Q: What is the target, and where is the site?

A: It is the signal recognition particle 19 kDa protein from Methanopyri. The site is a mostly helical surface rich in arginine and lysine, with some glutamates and hydrophobic residues.

Q: Here is the target sequence: MAETPTVKLKGKDRIVVWPAYFDADRSRSEGRKVPKRLAVRNPRLTELRHIAEKLGLNPKVQRDKRYPKRWWDDKGRLIVDKVESKRKTLLMIAEKLKERRES

And here is the starting binder, a nanobody: QVQLQESGGGLVQAGGSLRLSCAASGRTSWISEMGWFRQAPGKEREFVTAISWSSGSTNYADSVKGRFTISRDNAKNTAYLQMNSLKPEDTAVYYCAGSVGDDDEPNRIYLYWGQGTQVTVSS

Modelled complex:
């Protein structure tokens, strides 16, 4: 059935999304979690948050405050609603990220 | 994105044949695998078959091996499902699906789905 999984059974679970998951310059063992053809160079937390908002995933930003002088840059992670599985949710985000970067 | 359009469904007698088509449009270079799933009334959607876009490698559910054949025409961005020796148990809505992934990656995730085409096999 070609259902929209998020619409019918939007999960109660949330997942952690790190920018490194989408980084084309990382191998899978280095933390990339999406196919390289859908990865981008230097993924930014702010663009991921924007995409998650557009997808209706209710993003919340958790910033890393350990290094204030080096954290003026876009450091941290997102917490988003899960769509069926973590892998599927990450692929949905990656698709939109790649589309925006290539448009 | 990627849009998938099925065609070829219909009513057929047991023992007969049907050929389904699935045409992909949009950003078709993102597709790594095309497949078919089916869902009978009151049952969960189940995998039927898939073909790798680059290698042509195929996988079949045990229930259809020897009777169904998946093929592809990369120039037309189209996958085909030839269904032979049809049984009443094959009655379902058949959905074309497309995945994004590297060719050697297990547990492919199907992001793109068609609207479905009804196949009814009468006894």
């Amino acid at each position: 059935m070609a259902e929209t999984p998020t619409v019918k059974l939007k999960g109660k679970d949330r997942i952690v999304v790190w920018p490194a998951y989408f980084d084309a310059d990382r191998s899978r063992s280095e933390g990339r979690k999406v196919p390289k053809r859908l990865a981008v160079r230097n993924p930014r937390l702010t663009e991921l948050r924007h995409i998650a908002e557009k997808l209706g995933l209710n993003p919340k930003v958790q910033r890393d405050k350990r290094y204030p002088k080096r954290w003026w840059d876009d450091k941290g992670r997102l917490i988003v609603d899960k769509v069926e599985s973590k892998r599927k949710t990450l692929l949905m985000i990656a698709e939109k990220l790649k589309e925006r970067r290539e448009s | 994105q990627v849009q998938l359009q099925e065609s070829g469904g219909g009513l057929v007698q047991a023992g007969g044949s049907l050929r389904l088509s699935c045409a992909a449009s949009g950003r078709t270079s993102w597709i790594s695998e095309m497949g078919w799933f089916r869902q009978a009334p009151g049952k969960e959607r189940e995998f039927v078959t898939a073909i790798s876009w680059s290698s042509g490698s195929t996988n079949y559910a045990d229930s259809v091996k020897g009777r169904f054949t998946i093929s592809r025409d990369n120039a037309k961005n189209t996958a085909y499902l030839q269904m032979n020796s049809l049984k009443p148990e094959d009655t379902a809505v058949y959905y074309c699906a497309g995945s994004v992934g590297d060719d050697d990656e297990p547990n492919r995730i199907y992001l793109y789905w068609g609207q479905g085409t009804q196949v009814t096999v009468s006894s």

How should I read the comparisons?

A: All structures and binding outcomes here are computed, not measured. Each mutant is made from the best design so far, the incumbent, and compared with it. Numbering runs sequentially along each chain, with no antibody scheme. The starting design has no reliable placement on the target.

Q: Would the mutant with W to I at position 30 be a stronger or a weaker candidate for binding?

A: Weaker, the prediction suggests. This CDR1 change trades a broad aromatic ring for a smaller, branched side chain. Neither version is placed reliably, so contacts cannot explain the loss.

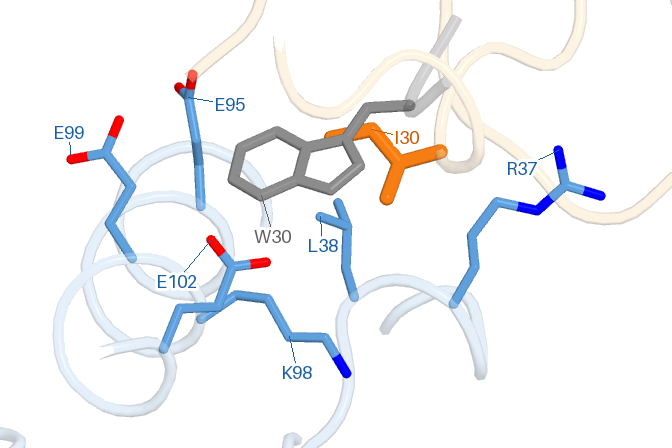
W to I at binder position 30, with the old side chain gray, the new one orange, and target R37, L38, E95, K98, E99 and E102 blue. Each close-up shows one of several predicted models, with close polar atoms joined by dashes; the discussion ignores those that don't recur across predictions.

Q: Is binding gained or reduced with N to E at position 107 and Y to K at position 112?

A: Reduced, as modelled. Both changes put charges into CDR3, but the binding orientation stays uncertain, and their effects cannot be separated.

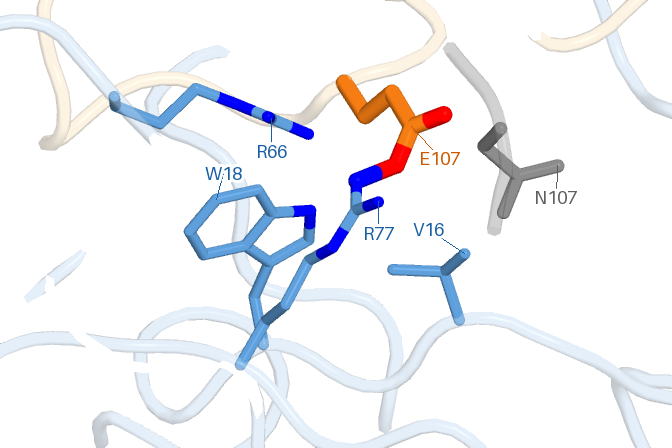
N to E at position 107, with the old binder laid onto the new pose near target V16, W18, R66 and R77.

Q: Suppose someone changes L to V at position 111. Would that be an upgrade?

A: No, a predicted downgrade. Valine keeps this CDR3 position hydrophobic but shortens its reach. There is no dependable structure to show whether that is the cause.

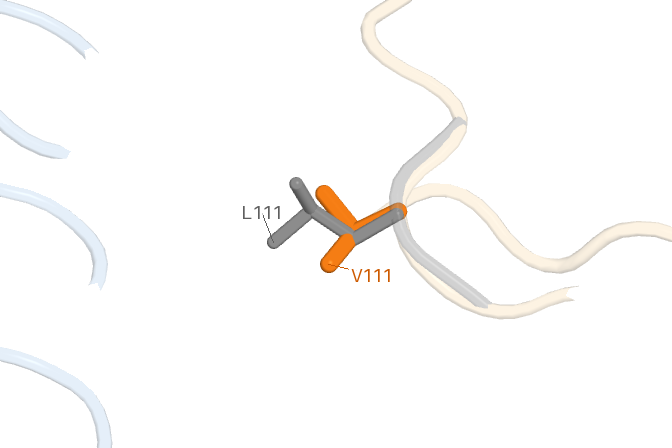
L to V at position 111, with the old binder laid onto the new pose and no target residue close enough to draw.

Q: What do E to L at position 105 and Y to F at position 112 do to the strength of the complex?

A: They are predicted to weaken it. CDR3 loses a negative charge and a hydroxyl. With the docking unresolved, either could be responsible.

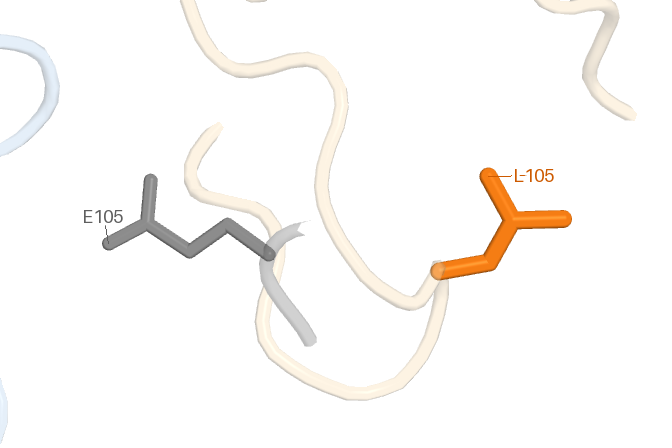
E to L at position 105, with the old binder overlaid on the new pose and no target residue within drawing range.

Q: With R to A at position 27 and I to V at position 109, does the mutant bind more tightly than the incumbent?

A: No, modelled binding is weaker. The changes trim side chains in CDR1 and CDR3 respectively, and the binder still has no clear position on the target.

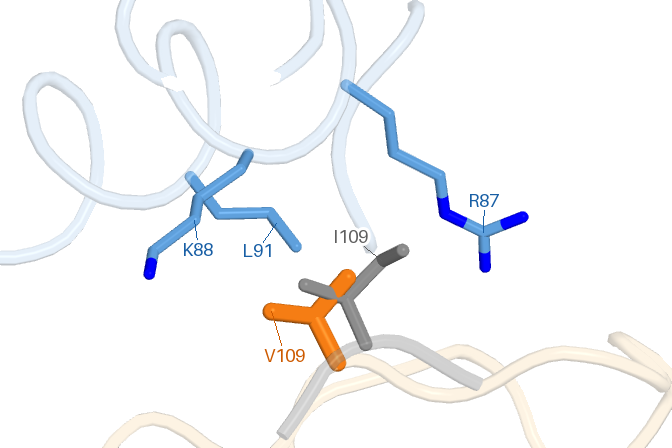
I to V at position 109, beside target R87, K88 and L91.

Q: If I introduce N to M at position 107 and Y to F at position 112, what happens to binding?

A: It is expected to decrease. Both changes remove hydrogen-bonding groups from CDR3, but the geometry is too uncertain to identify any lost partner.

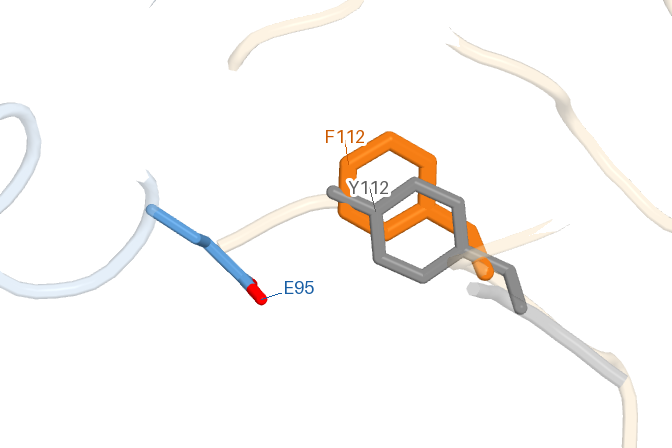
Y to F at position 112, with target E95.

Q: Would S to L at position 32 with E to D at position 105 make a stronger or a weaker candidate?

A: Weaker, by the prediction. CDR1 gains hydrophobic bulk, while CDR3 keeps its charge on a shorter side chain. No trustworthy contacts account for the result.

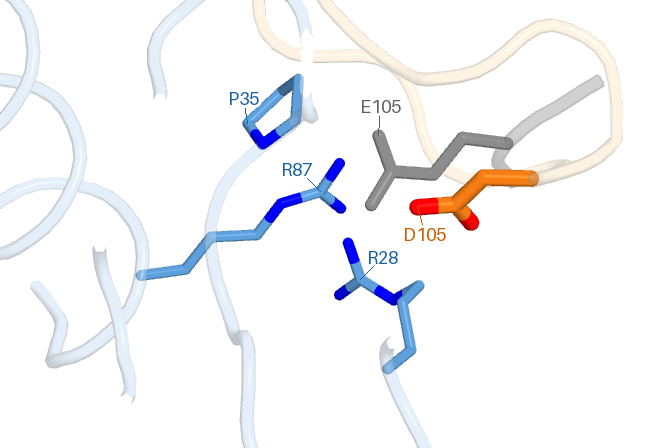
E to D at position 105, near target R28, P35 and R87.

Q: Is binding gained or reduced with P to Y at position 106?

A: Predicted binding is reduced. Proline restricts the backbone, so replacing it might loosen CDR3, though without a settled pose that is conjecture.

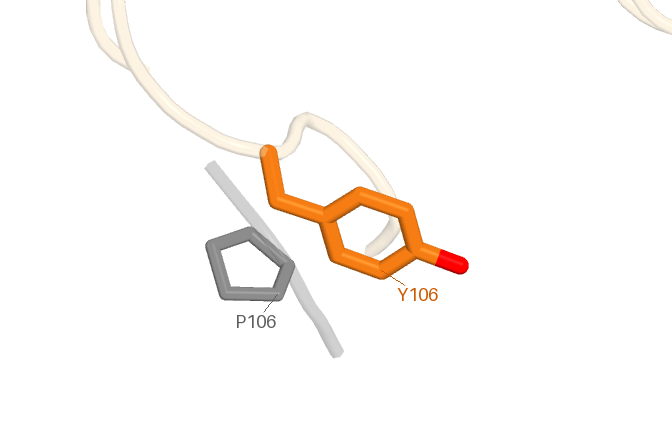
P to Y at position 106, with no target residue near enough to show.

Q: Suppose someone combines W to I at position 30 with S to F at position 32. Is that an upgrade?

A: No, a computed downgrade. CDR1 loses an aromatic side chain in one place and gains one in another, and its placement remains doubtful.

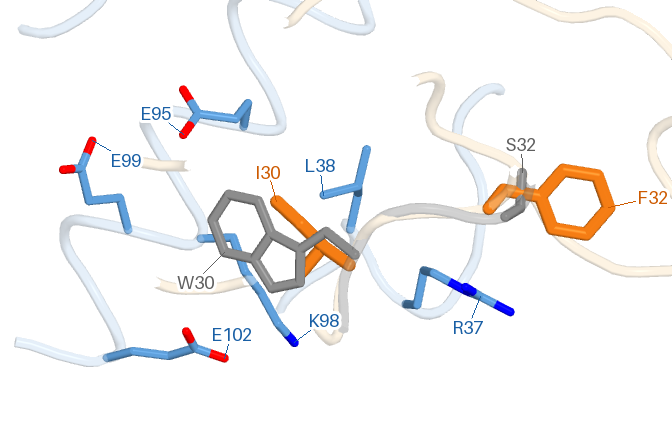
W to I at position 30 and S to F at position 32, with target R37, L38, E95, K98, E99 and E102.

Q: What does D to S at position 102 do to the complex?

A: It weakens it, in the model. Losing a CDR3 carboxylate could be costly against so basic a target, although no specific contact can be trusted here. The starting design remains the incumbent.

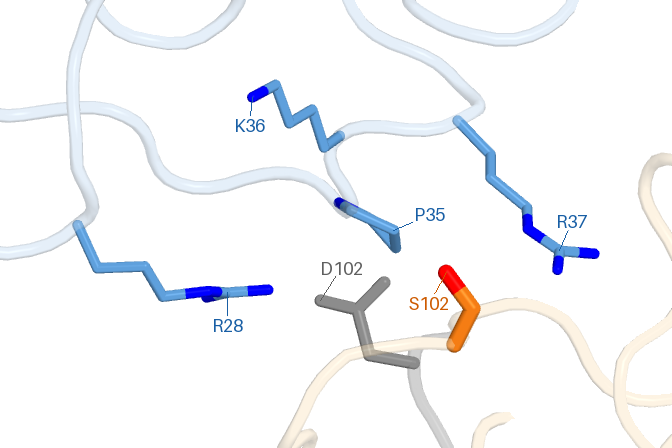
D to S at position 102, near target R28, P35, K36 and R37.

Q: With R to P at position 108 and L to W at position 111, does the mutant bind more tightly?

A: Yes, it is predicted to bind far more tightly, and it becomes the incumbent. A well-defined pose now appears. In CDR3, W111 rests against target K88, L91 and M92, while P108 only grazes target R87. The large ring may cover a hydrophobic patch, and proline may stiffen the loop while removing a positive charge near a basic surface. This mutant cannot tell us which matters more.

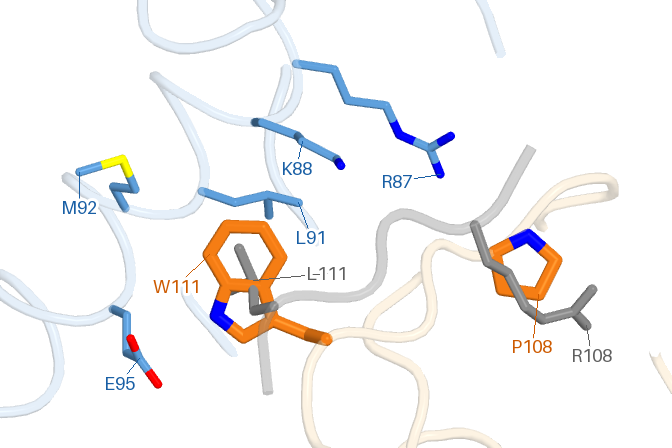
L to W at position 111 and R to P at position 108, with target R87, K88, L91, M92 and E95.

Q: If I introduce W to F at position 30 and I to F at position 109, what happens?

A: Predicted binding decreases, so neither is kept. Binder W30 lies against target L38, E95, K98 and E99, and F30 keeps all but E99. Position 109 touches target R87 and L91 either way. Elsewhere, a backbone hydrogen bond forms from binder S29 to target R37, while another from binder N107 to target R87 disappears. The smaller ring at 30 may contribute to the loss, but it is not isolated here.

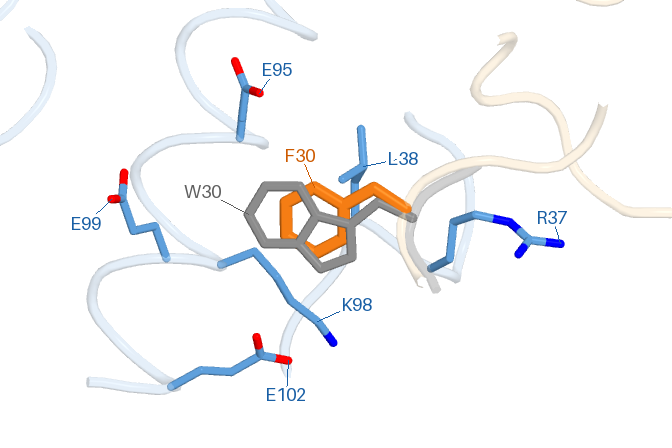
W to F at position 30, with target R37, L38, E95, K98, E99 and E102.

Q: Would S to G at position 99 with I to F at position 109 be a stronger or a weaker candidate?

A: Stronger, the prediction suggests, and both changes carry forward. Binder position 99, in CDR3, has no persistent target contact before or after, and F109 meets target R87 and L91 as isoleucine does. The backbone hydrogen bond to target R37 shifts from binder G101 to S29, and binder R27 loses touch with target E99. Glycine may let the loop adjust, or the ring may fit better; the contacts do not decide it.

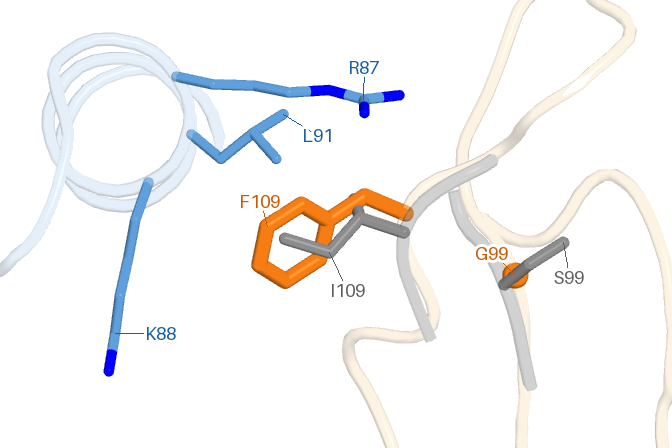
I to F at position 109 and S to G at position 99, with target R87, K88 and L91.

Q: Is binding gained or reduced with W to F at position 30 alone?

A: Reduced, as computed, so the incumbent stays. Here W30 touches and hydrogen-bonds to target E102, besides contacting L38, E95, K98 and E99. Phenylalanine lacks the ring NH and loses E102, which may explain the decline in this setting. Binder Q1 and R27 gain contact with target E99, and binder S32 with target R37, apparently without compensating.

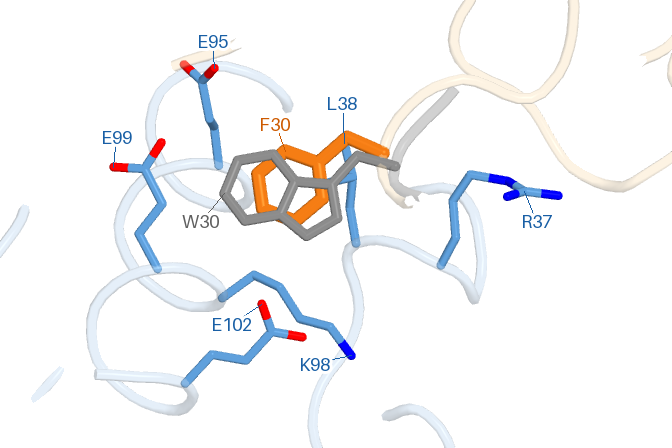
W to F at position 30, among target R37, L38, E95, K98, E99 and E102.

Q: Suppose someone changes Y to H at position 112. Would that be an upgrade?

A: No, a large predicted downgrade, and it is dropped. Binder Y112 leans on target E95 and hydrogen-bonds to it, whereas the shorter histidine hardly reaches it. Binder W30 also loses target E102, and binder V100 loses target L91. These losses seem to outweigh new contacts from binder G101 to target R37 and binder D102 to target P35.

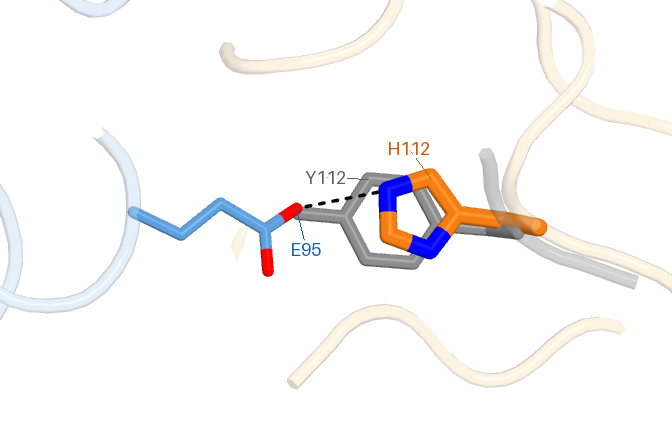
Y to H at position 112, beside target E95.

Q: What do W to F at position 30 and W to L at position 111 do to the complex?

A: They strengthen it in the prediction, giving a new incumbent. F30 again loses target E102. L111, the starting residue restored, keeps target K88 but gives up L91 and M92, and binder V100 also leaves L91. Meanwhile, binder R27 meets target E99, and the backbones of binder Q1 and G101 hydrogen-bond to target E99 and R37 respectively.

Since F30 alone fares worse on the same incumbent, leucine at 111 is what makes the difference alongside it. Perhaps the smaller side chain lets the loops settle better, though the contacts do not clearly show why.

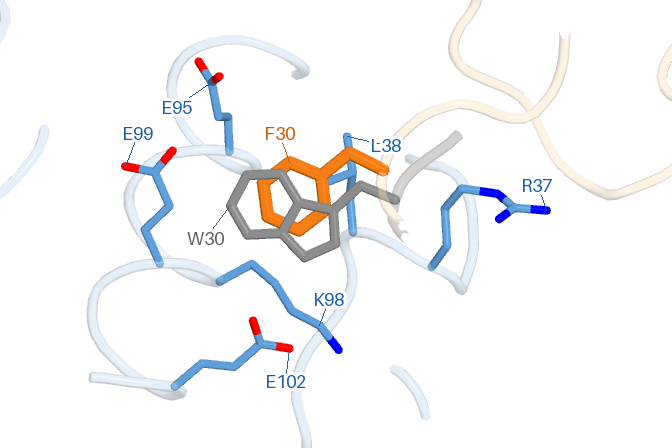
W to F at position 30, near target R37, L38, E95, K98, E99 and E102.

Q: With Y to H at position 112 on this incumbent, does the mutant bind more tightly?

A: Yes, modelled binding is tighter, and the change is kept. H112 loses tyrosine's packing against target E95 but this time preserves the hydrogen bond, and binder L111 now touches E95 too. The background differs from the earlier attempt only at 30 and 111, so those smaller residues plausibly let histidine approach the carboxylate.

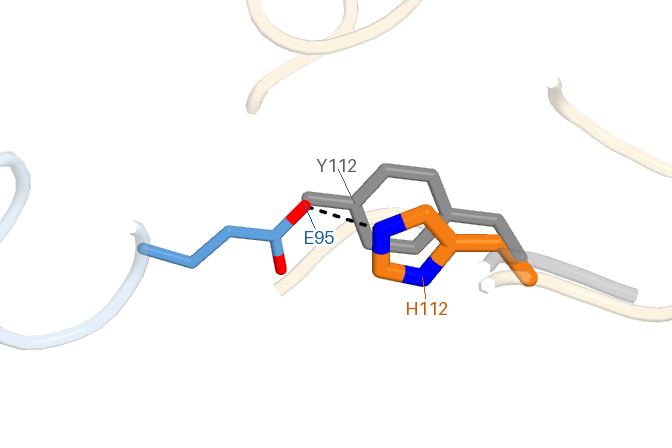
Y to H at position 112, with target E95.

Q: If I introduce F to L at position 109, what happens to binding?

A: It is expected to decrease, so F109 stays. Both side chains contact target R87, K88 and L91, while binder V100 shifts from target L38 to L91. A flat ring may cover the long arginine and lysine side chains better, but the unchanged partners leave that an inference.

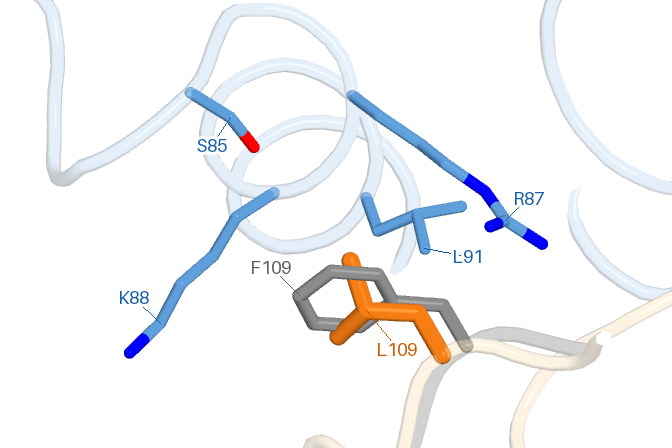
F to L at position 109, with target S85, R87, K88 and L91.

Q: Which design is best overall?

A: The incumbent, which has a confidently modelled interface and is predicted to bind far better than the start. It carries W to F at position 30, S to G at 99, R to P at 108, I to F at 109 and Y to H at 112.

Its sequence is: QVQLQESGGGLVQAGGSLRLSCAASGRTSFISEMGWFRQAPGKEREFVTAISWSSGSTNYADSVKGRFTISRDNAKNTAYLQMNSLKPEDTAVYYCAGGVGDDDEPNPFYLHWGQGTQVTVSS

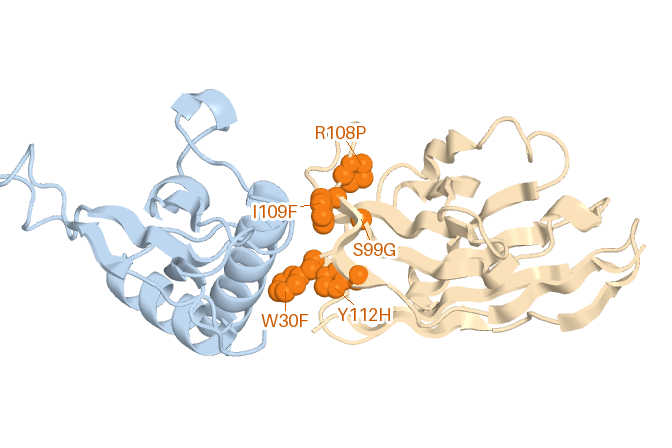
The whole final complex, with the target pale blue, the binder pale orange, and side chains that differ from the start as orange spheres.

Q: What does this target want from a binder?

A: The predictions favor acidic CDR3 residues facing its arginines. Binder D102 forms salt bridges with target R28 and R32, D103 with R37, and E105 with R28 and R87. In the opposite sense, binder R27 pairs with target E102. Backbone hydrogen bonds link binder Q1 to target E99, S29 and G101 to R37, and N107 to R87.

They also favor hydrophobic side chains along the helices: aromatic F30 against target L38, E95, K98 and E99, V100 against L38, aromatic F109 against R87, K88 and L91, and the smaller L111 against K88, L91 and E95. Binder position 112 does best with a hydrogen-bond donor that reaches target E95. Binder G99 and P108 may help shape the loop, though neither is tested alone.

The predictions argue against removing the charge at binder position 102, tyrosine in place of P106, leucine at 109 and valine at 111. They also favor choosing positions 30, 111 and 112 together, because a side chain that hurts predicted binding in one combination can help in another.